# Mutating a nanobody against a bacterial Pleckstrin homology domain-containing protein

The target was a bacterial Pleckstrin homology domain-containing protein from Peptostreptococcaceae.

Target sequence: MFGFGKRKSKEVVPVGLKDLNKKEIEIHNLLQEKVKDYLLDDEAVYQEGRLMKTSYFATNKRIITIFAASNKLRGVQVNSYYYSNMVGVKYNEGLSKKLNYDIITIDLKGTIEKLTIQLPAEVTREMYKTISEYISVNNI

Starting nanobody, numbered sequentially: QVQLVESGGGLVRTGGSLRLSCAASGSVLARAVIKWYRQAPGLQREWIATIGRFGSTSYASSVEGRFTGSRENEETVYLYLNNLEPEDTAVYYCEVIAPPSARTYWGQGTQVTVSS

Computed backbone of the complex, before any changes:
Amino acid sequence: MFGFGKRKSKEVVPVGLKDLNKKEIEIHNLLQEKVKDYLLDDEAVYQEGRLMKTSYFATNKRIITIFAASNKLRGVQVNSYYYSNMVGVKYNEGLSKKLNYDIITIDLKGTIEKLTIQLPAEVTREMYKTISEYISVNNI
Amino acid sequence: QVQLVESGGGLVRTGGSLRLSCAASGSVLARAVIKWYRQAPGLQREWIATIGRFGSTSYASSVEGRFTGSRENEETVYLYLNNLEPEDTAVYYCEVIAPPSARTYWGQGTQVTVSS
Repeated sequence: MFGFGKRKSKEVVPVGLKDLNKKEIEIHNLLQEKVKDYLLDDEAVYQEGRLMKTSYFATNKRIITIFAASNKLRGVQVNSYYYSNMVGVKYNEGLSKKLNYDIITIDLKGTIEKLTIQLPAEVTREMYKTISEYISVNNI
Repeated sequence: QVQLVESGGGLVRTGGSLRLSCAASGSVLARAVIKWYRQAPGLQREWIATIGRFGSTSYASSVEGRFTGSRENEETVYLYLNNLEPEDTAVYYCEVIAPPSARTYWGQGTQVTVSS
């Protein structure tokens, strides 16, 4: 069996990063490594994306968001939004077919605060379906 | 225990096509994230494609427009390799991130060799 991530890797550009400049991709890659420190043993990232200085990581348990405006990563705030605390999800198609960015808005239990995510449509549709799947199982 | 098997590799001439498969029993691929990687001799492993839990696809710039990933069913995913060049010569691997455990599995790899 080949080793898992022990060698130096080249830049990876998932679909959620396709429109980012080189600096924004670099910041996201650093956050990719940082988020591993916060994952549970039975947790892995399904999808990821970045827009407006915020990186999003959808796992099998939660959506993790990290705001970082620079590659220094000092004092970043790591936010967790567990699927079990989500009660509704709204999908809005983006402003232009050419740009193809969509928005999801998530209602959370016990607060008027909402989680809003905007990413390339393919990633946003995948996240919407993942959230919807967990809401249908966990909604009481 | 889940067993992943890549297949469909082989020897092909420049400009040729191949269909790789990543297969597992027990419908484990139905909601999984499947990622394709390749590793040429002496080089680091390179990510080339992702097939999302619900059928979305993304590709590395080196293969976009030439390679297409698709989910055939709950046990099989394909990677279609078109317009192959000698630089595509590598061992190709699939990685599966399977719910609900989110455990990561790797196959043994399948060799693709592109001759001029």

All structures and binding effects were computed, not measured.

## V to S at position 33, R to W at position 53

The binder's V33 (CDR1) and R53 (CDR2) rested against target Y46, and R53 also bonded to E126, T130 and E133. Predicted binding was far weaker than for the starting reference. No reliable pose emerged, perhaps because the mutations removed both a nonpolar contact and a salt bridge.

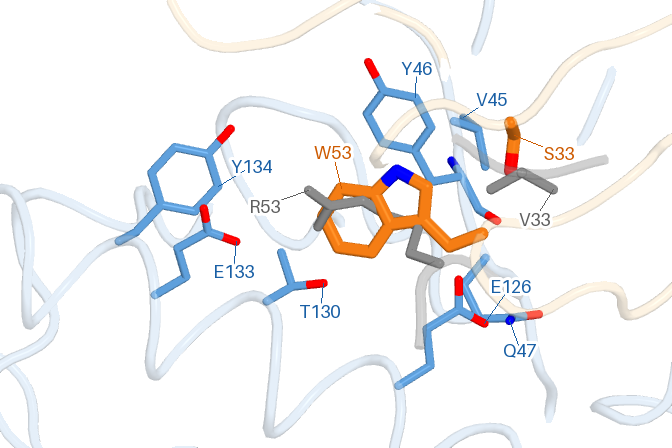
V to S at position 33 and R to W at position 53 near Y46 and E133, with old side chains gray, new ones orange and target residues blue. Throughout, dashed lines are the polar contacts of just the one model drawn; the text counts only contacts that most of the models share.

## T to I at position 57, A to P at position 102

T57 in CDR2 grazed target V15, while A102 in CDR3 lay against E43, A44 and N60. This mutant came out far ahead in the prediction and became the reference. In a shifted pose, I57 brushed target E122, P102 met D42 and E43, and binder P100 lost its hydrogen bond to N60. Proline may have stiffened CDR3 usefully, though neither mutation was tested alone.

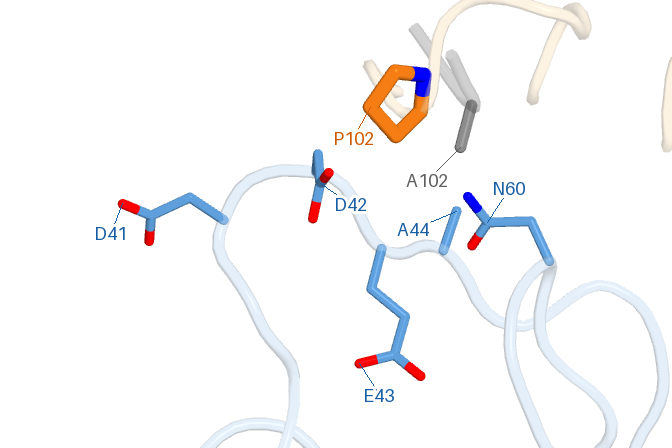
A to P at position 102, beside target D42 and E43.

## R to S at position 53, I to L at position 57

R53 held a salt bridge to target E133, whereas I57 hardly reached E122. The pair was computed to be strongly unfavorable, with no dependable pose. Losing arginine's reach and charge seemed the likelier cause.

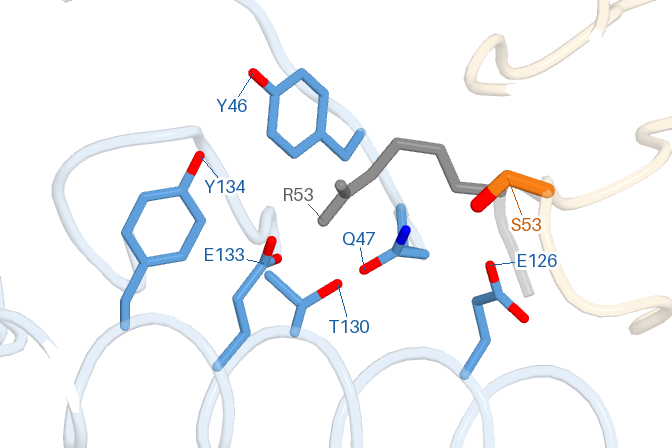
R to S at position 53, overlaid on the reference pose near target E133.

## R to K at position 53, F to Y at position 54

R53 spanned target Y46, E126, T130 and E133, and neighboring F54 leaned on E126 and K129. The mutant underperformed in silico. As the pose shifted, K53 kept the salt bridge and Y54 hydrogen-bonded to target E133. Lysine lost the Y46 and T130 contacts, however, which may have outweighed new contacts elsewhere.

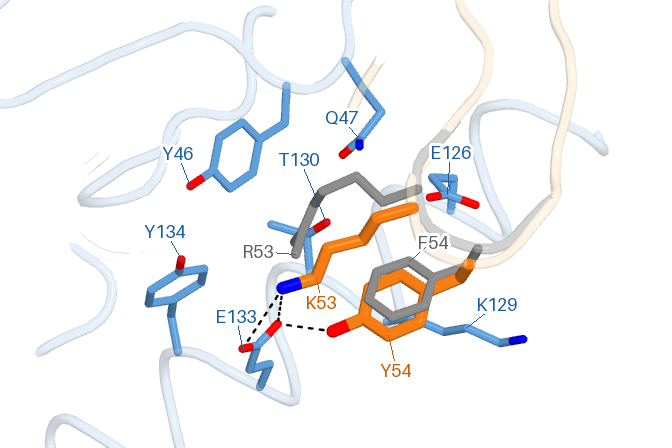
R to K at position 53 and F to Y at position 54, near target E133.

## K to R at position 35, P to S at position 102

K35 in CDR1 paired with target E48, and P102 touched D42 and E43. These mutations were expected to hurt badly, and the binder could not be placed reliably. Arginine preserved the charge, so its bulk or serine's flexibility may have been responsible.

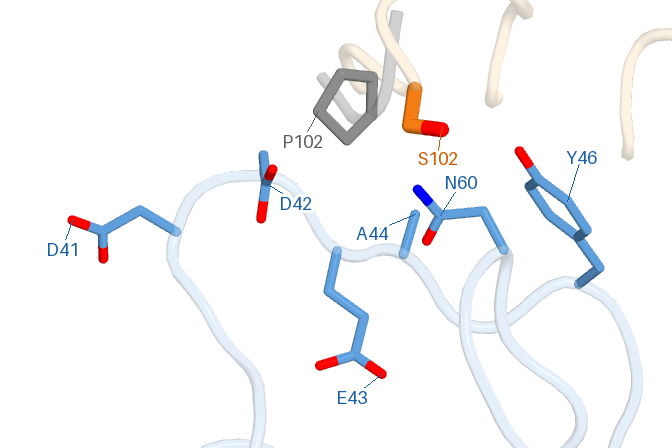
P to S at position 102, overlaid on the reference pose near target D42 and E43.

## F to H at position 54, S to T at position 58

In CDR2, F54 lay against target E126 and K129, while S58 skimmed V123. Predicted binding was stronger, and both mutations joined the reference. H54 kept those contacts and hydrogen-bonded to target E133. T58 and the I57 backbone engaged target E122, although R53 lost its bond to T130. A polar ring beside glutamate, threonine's extra methyl group, or both could explain the gain.

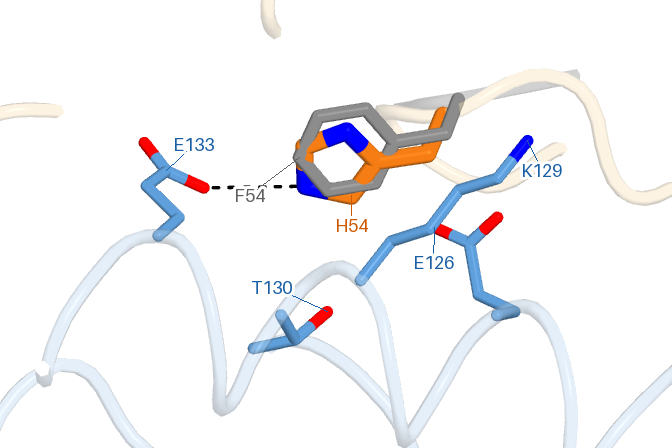
F to H at position 54, among target E126, K129 and E133.

## V to Y at position 33, G to D at position 52

V33 contacted target Y46, and G52 in CDR2 just reached E126. The mutant fell behind in the prediction. It adopted a different pose, with Y33 retaining target Y46 and hydrogen-bonding to T130. D52 sat near target E126, suggesting repulsion between negative charges.

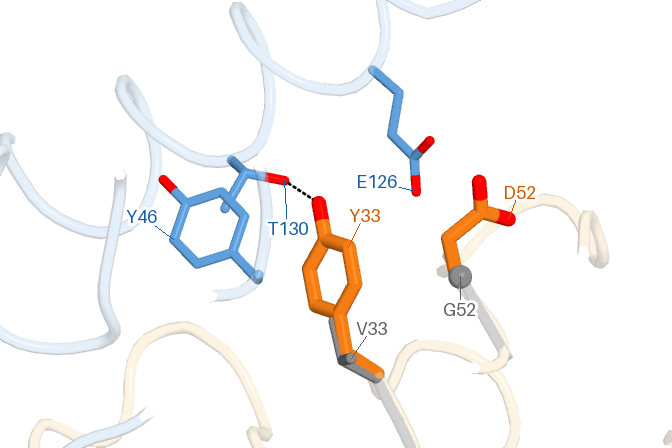
V to Y at position 33 and G to D at position 52, in the new pose near target Y46 and E126.

## G to Y at position 52, S to A at position 56

G52 sat at the edge of target E126, which S56 held through backbone and side-chain hydrogen bonds. Binding was predicted to be much weaker, with no trustworthy pose. Alanine lacked the bonding hydroxyl, and tyrosine may have crowded the loop.

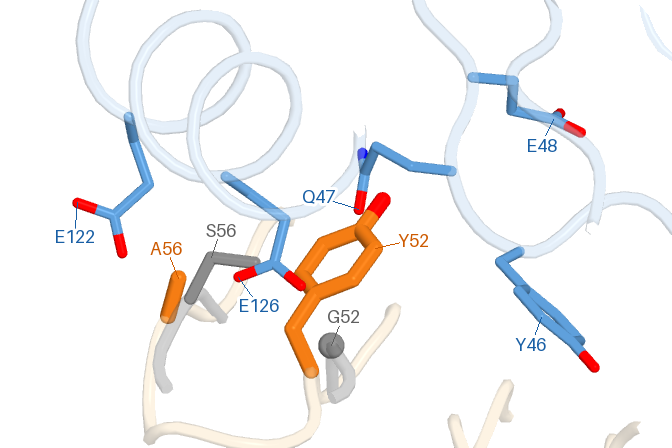
G to Y at position 52 and S to A at position 56, overlaid on the reference pose near target E126.

## V to M at position 33, H to Y at position 54

V33 touched target Y46, and H54 hydrogen-bonded to E133. Predicted binding was essentially unchanged, so the reference stayed. M33 reached target V45 as well as Y46, and Y54 preserved the E133 bond. Gains elsewhere, including hydrogen bonds to target H28 and Q32, may have offset packing lost by binder T58 and P102.

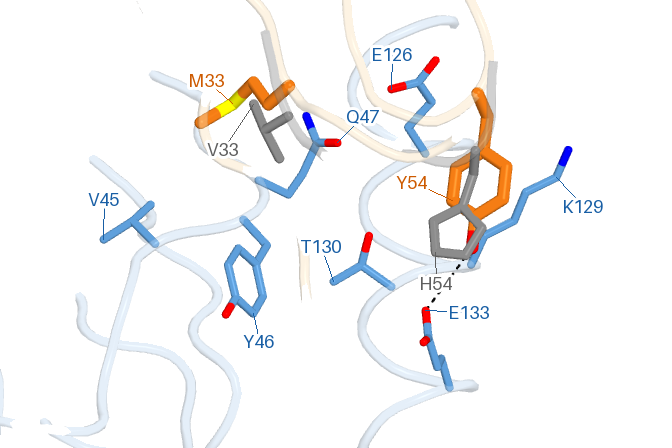
V to M at position 33 and H to Y at position 54, near target Y46 and E133.

## G to Y at position 52, P to G at position 102

G52 grazed target E126, while P102 by now nestled against D42, E43, A44, Y46 and N60. In silico, the mutant underperformed severely and gave no credible pose. Added bulk in CDR2 and a looser CDR3 were both plausible causes.

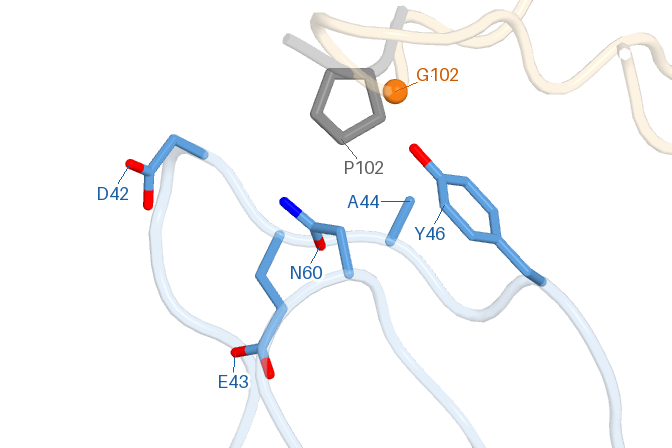
P to G at position 102, overlaid on the reference pose near target E43 and N60.

## H to W at position 54, S to R at position 56

H54 and S56 hydrogen-bonded to target E133 and E126, respectively. The combination was computed to be highly unfavorable. R56 formed a salt bridge with E126, but the original bonds vanished, the pose shifted, and binder K35 lost target E48. The larger side chains probably could not fit the original arrangement.

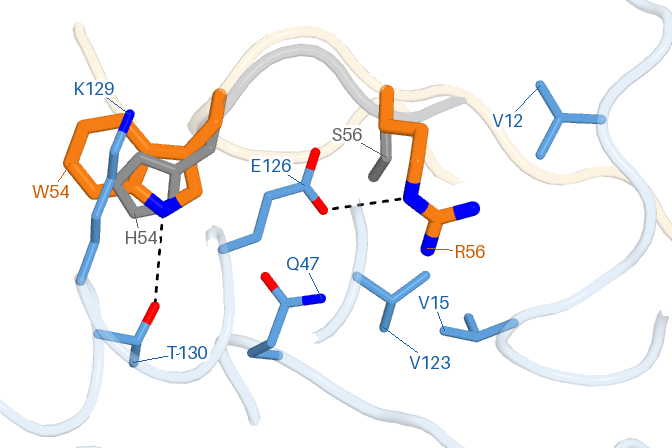
H to W at position 54 and S to R at position 56, in the new pose near target E126.

## G to Y at position 52, H to Y at position 54

G52 scarcely touched target E126, while H54 bonded to E126 and E133. The prediction put this mutant far behind. Y52 reached target Y46, Q47 and E48 in a shifted pose, but Y54 made neither of histidine's bonds, and binder K35 lost its salt bridge. Since Y54 had been tolerated alongside M33, Y52 was the likelier culprit.

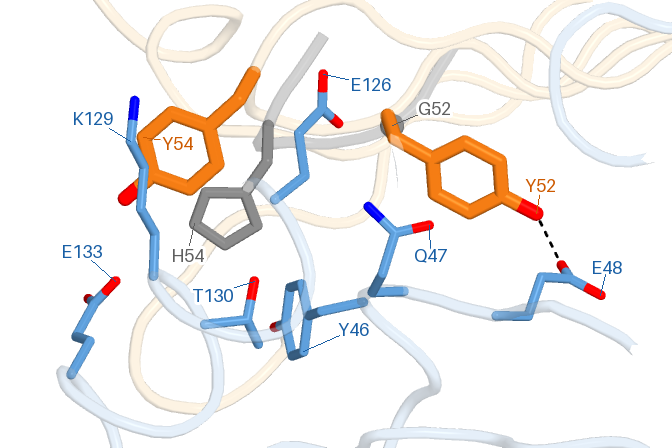
G to Y at position 52 and H to Y at position 54, in the new pose near target E48 and E126.

## V to G at position 33, P to I at position 102

V33 and P102 shared target Y46, and P102 also covered the D42 to A44 loop. Much weaker binding was predicted, without a convincing pose. Removing valine's side chain and proline's rigid ring may have undermined packing around Y46.

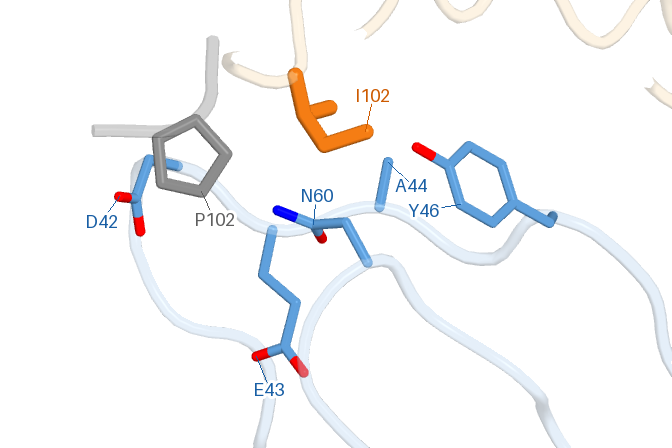
P to I at position 102, beside target E43 and Y46.

## S to Y at position 56, I to K at position 57

S56 bonded to target E126, and the I57 backbone to E122. Together, the mutations were expected to hurt greatly. Y56 lay against target Q47 and E126 without hydrogen bonding, and K57 formed no salt bridge with E122. Losing the close polar contacts probably mattered more than adding a complementary charge.

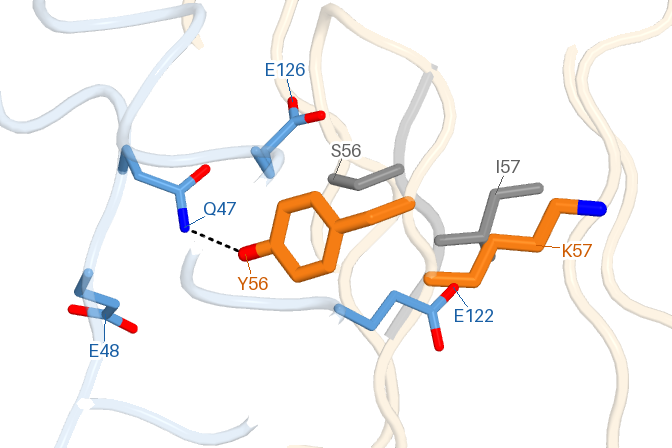
S to Y at position 56 and I to K at position 57, near target E122 and E126.

## S to T at position 56, I to F at position 97

S56 fitted against target E122 and E126, and I97 in CDR3 against Y46. This mutant trailed far behind in the prediction, with no reliable placement. Threonine kept a hydroxyl, but its branching or phenylalanine's ring may have needed too much room.

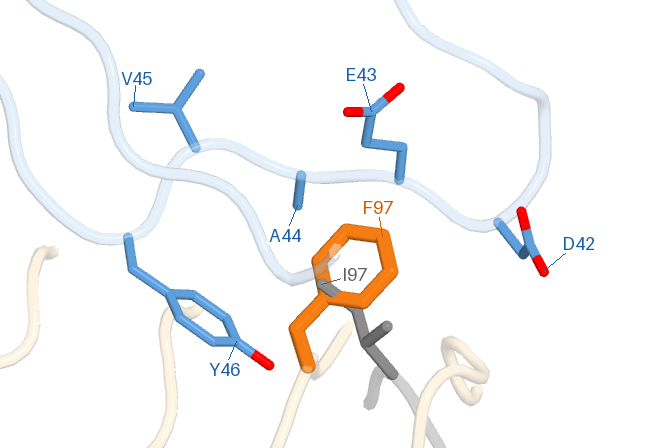
I to F at position 97, beside target Y46.

## G to Q at position 52, S to M at position 56

G52 and S56 both bordered target E126, with only serine bonding to it. Computed binding was far weaker, and the pose was uncertain. Longer side chains and the missing hydroxyl likely spoiled the fit of CDR2.

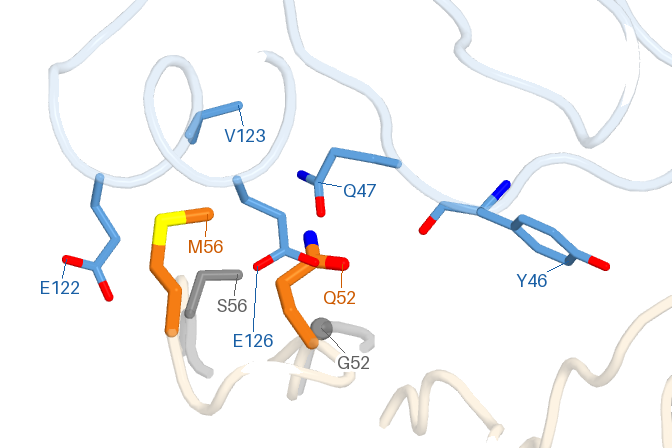
G to Q at position 52 and S to M at position 56, overlaid on the reference pose near target E126.

## The final design and what the target wants

The best design far outperformed the start in silico. It carried T to I at position 57, A to P at position 102, F to H at position 54 and S to T at position 58.

Final sequence: QVQLVESGGGLVRTGGSLRLSCAASGSVLARAVIKWYRQAPGLQREWIATIGRHGSITYASSVEGRFTGSRENEETVYLYLNNLEPEDTAVYYCEVIAPPSPRTYWGQGTQVTVSS

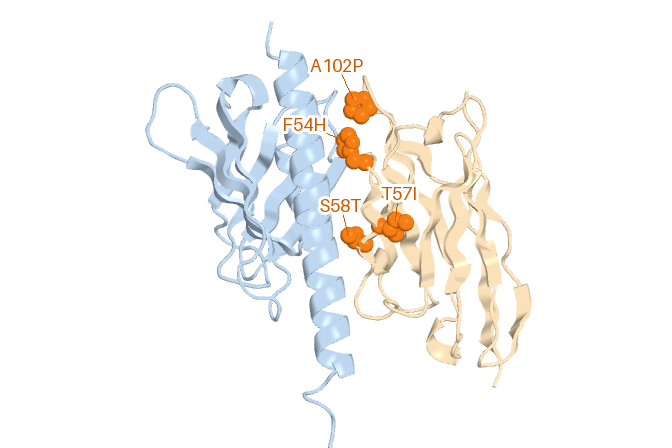
The final complex, with the target pale blue, the binder pale orange and mutated side chains as orange spheres.

The predictions favored a CDR2 fitted closely to the target helix bearing E122, E126 and E133. On the binder, that meant glycine at 52, arginine at 53, a hydrogen-bonding ring such as histidine at 54, and serine at 56, with I57 and T58 meeting target E122. They also favored nonpolar V33, I97 and rigid P102 around target Y46, and positive K35 opposite target E48.

Designs fared worse in the predictions when they put bulk or negative charge at binder position 52, shrank V33, or replaced R53, S56 or P102. Because mutations came in pairs, these preferences remained inferences, but new contacts seldom compensated for disturbing the existing ones.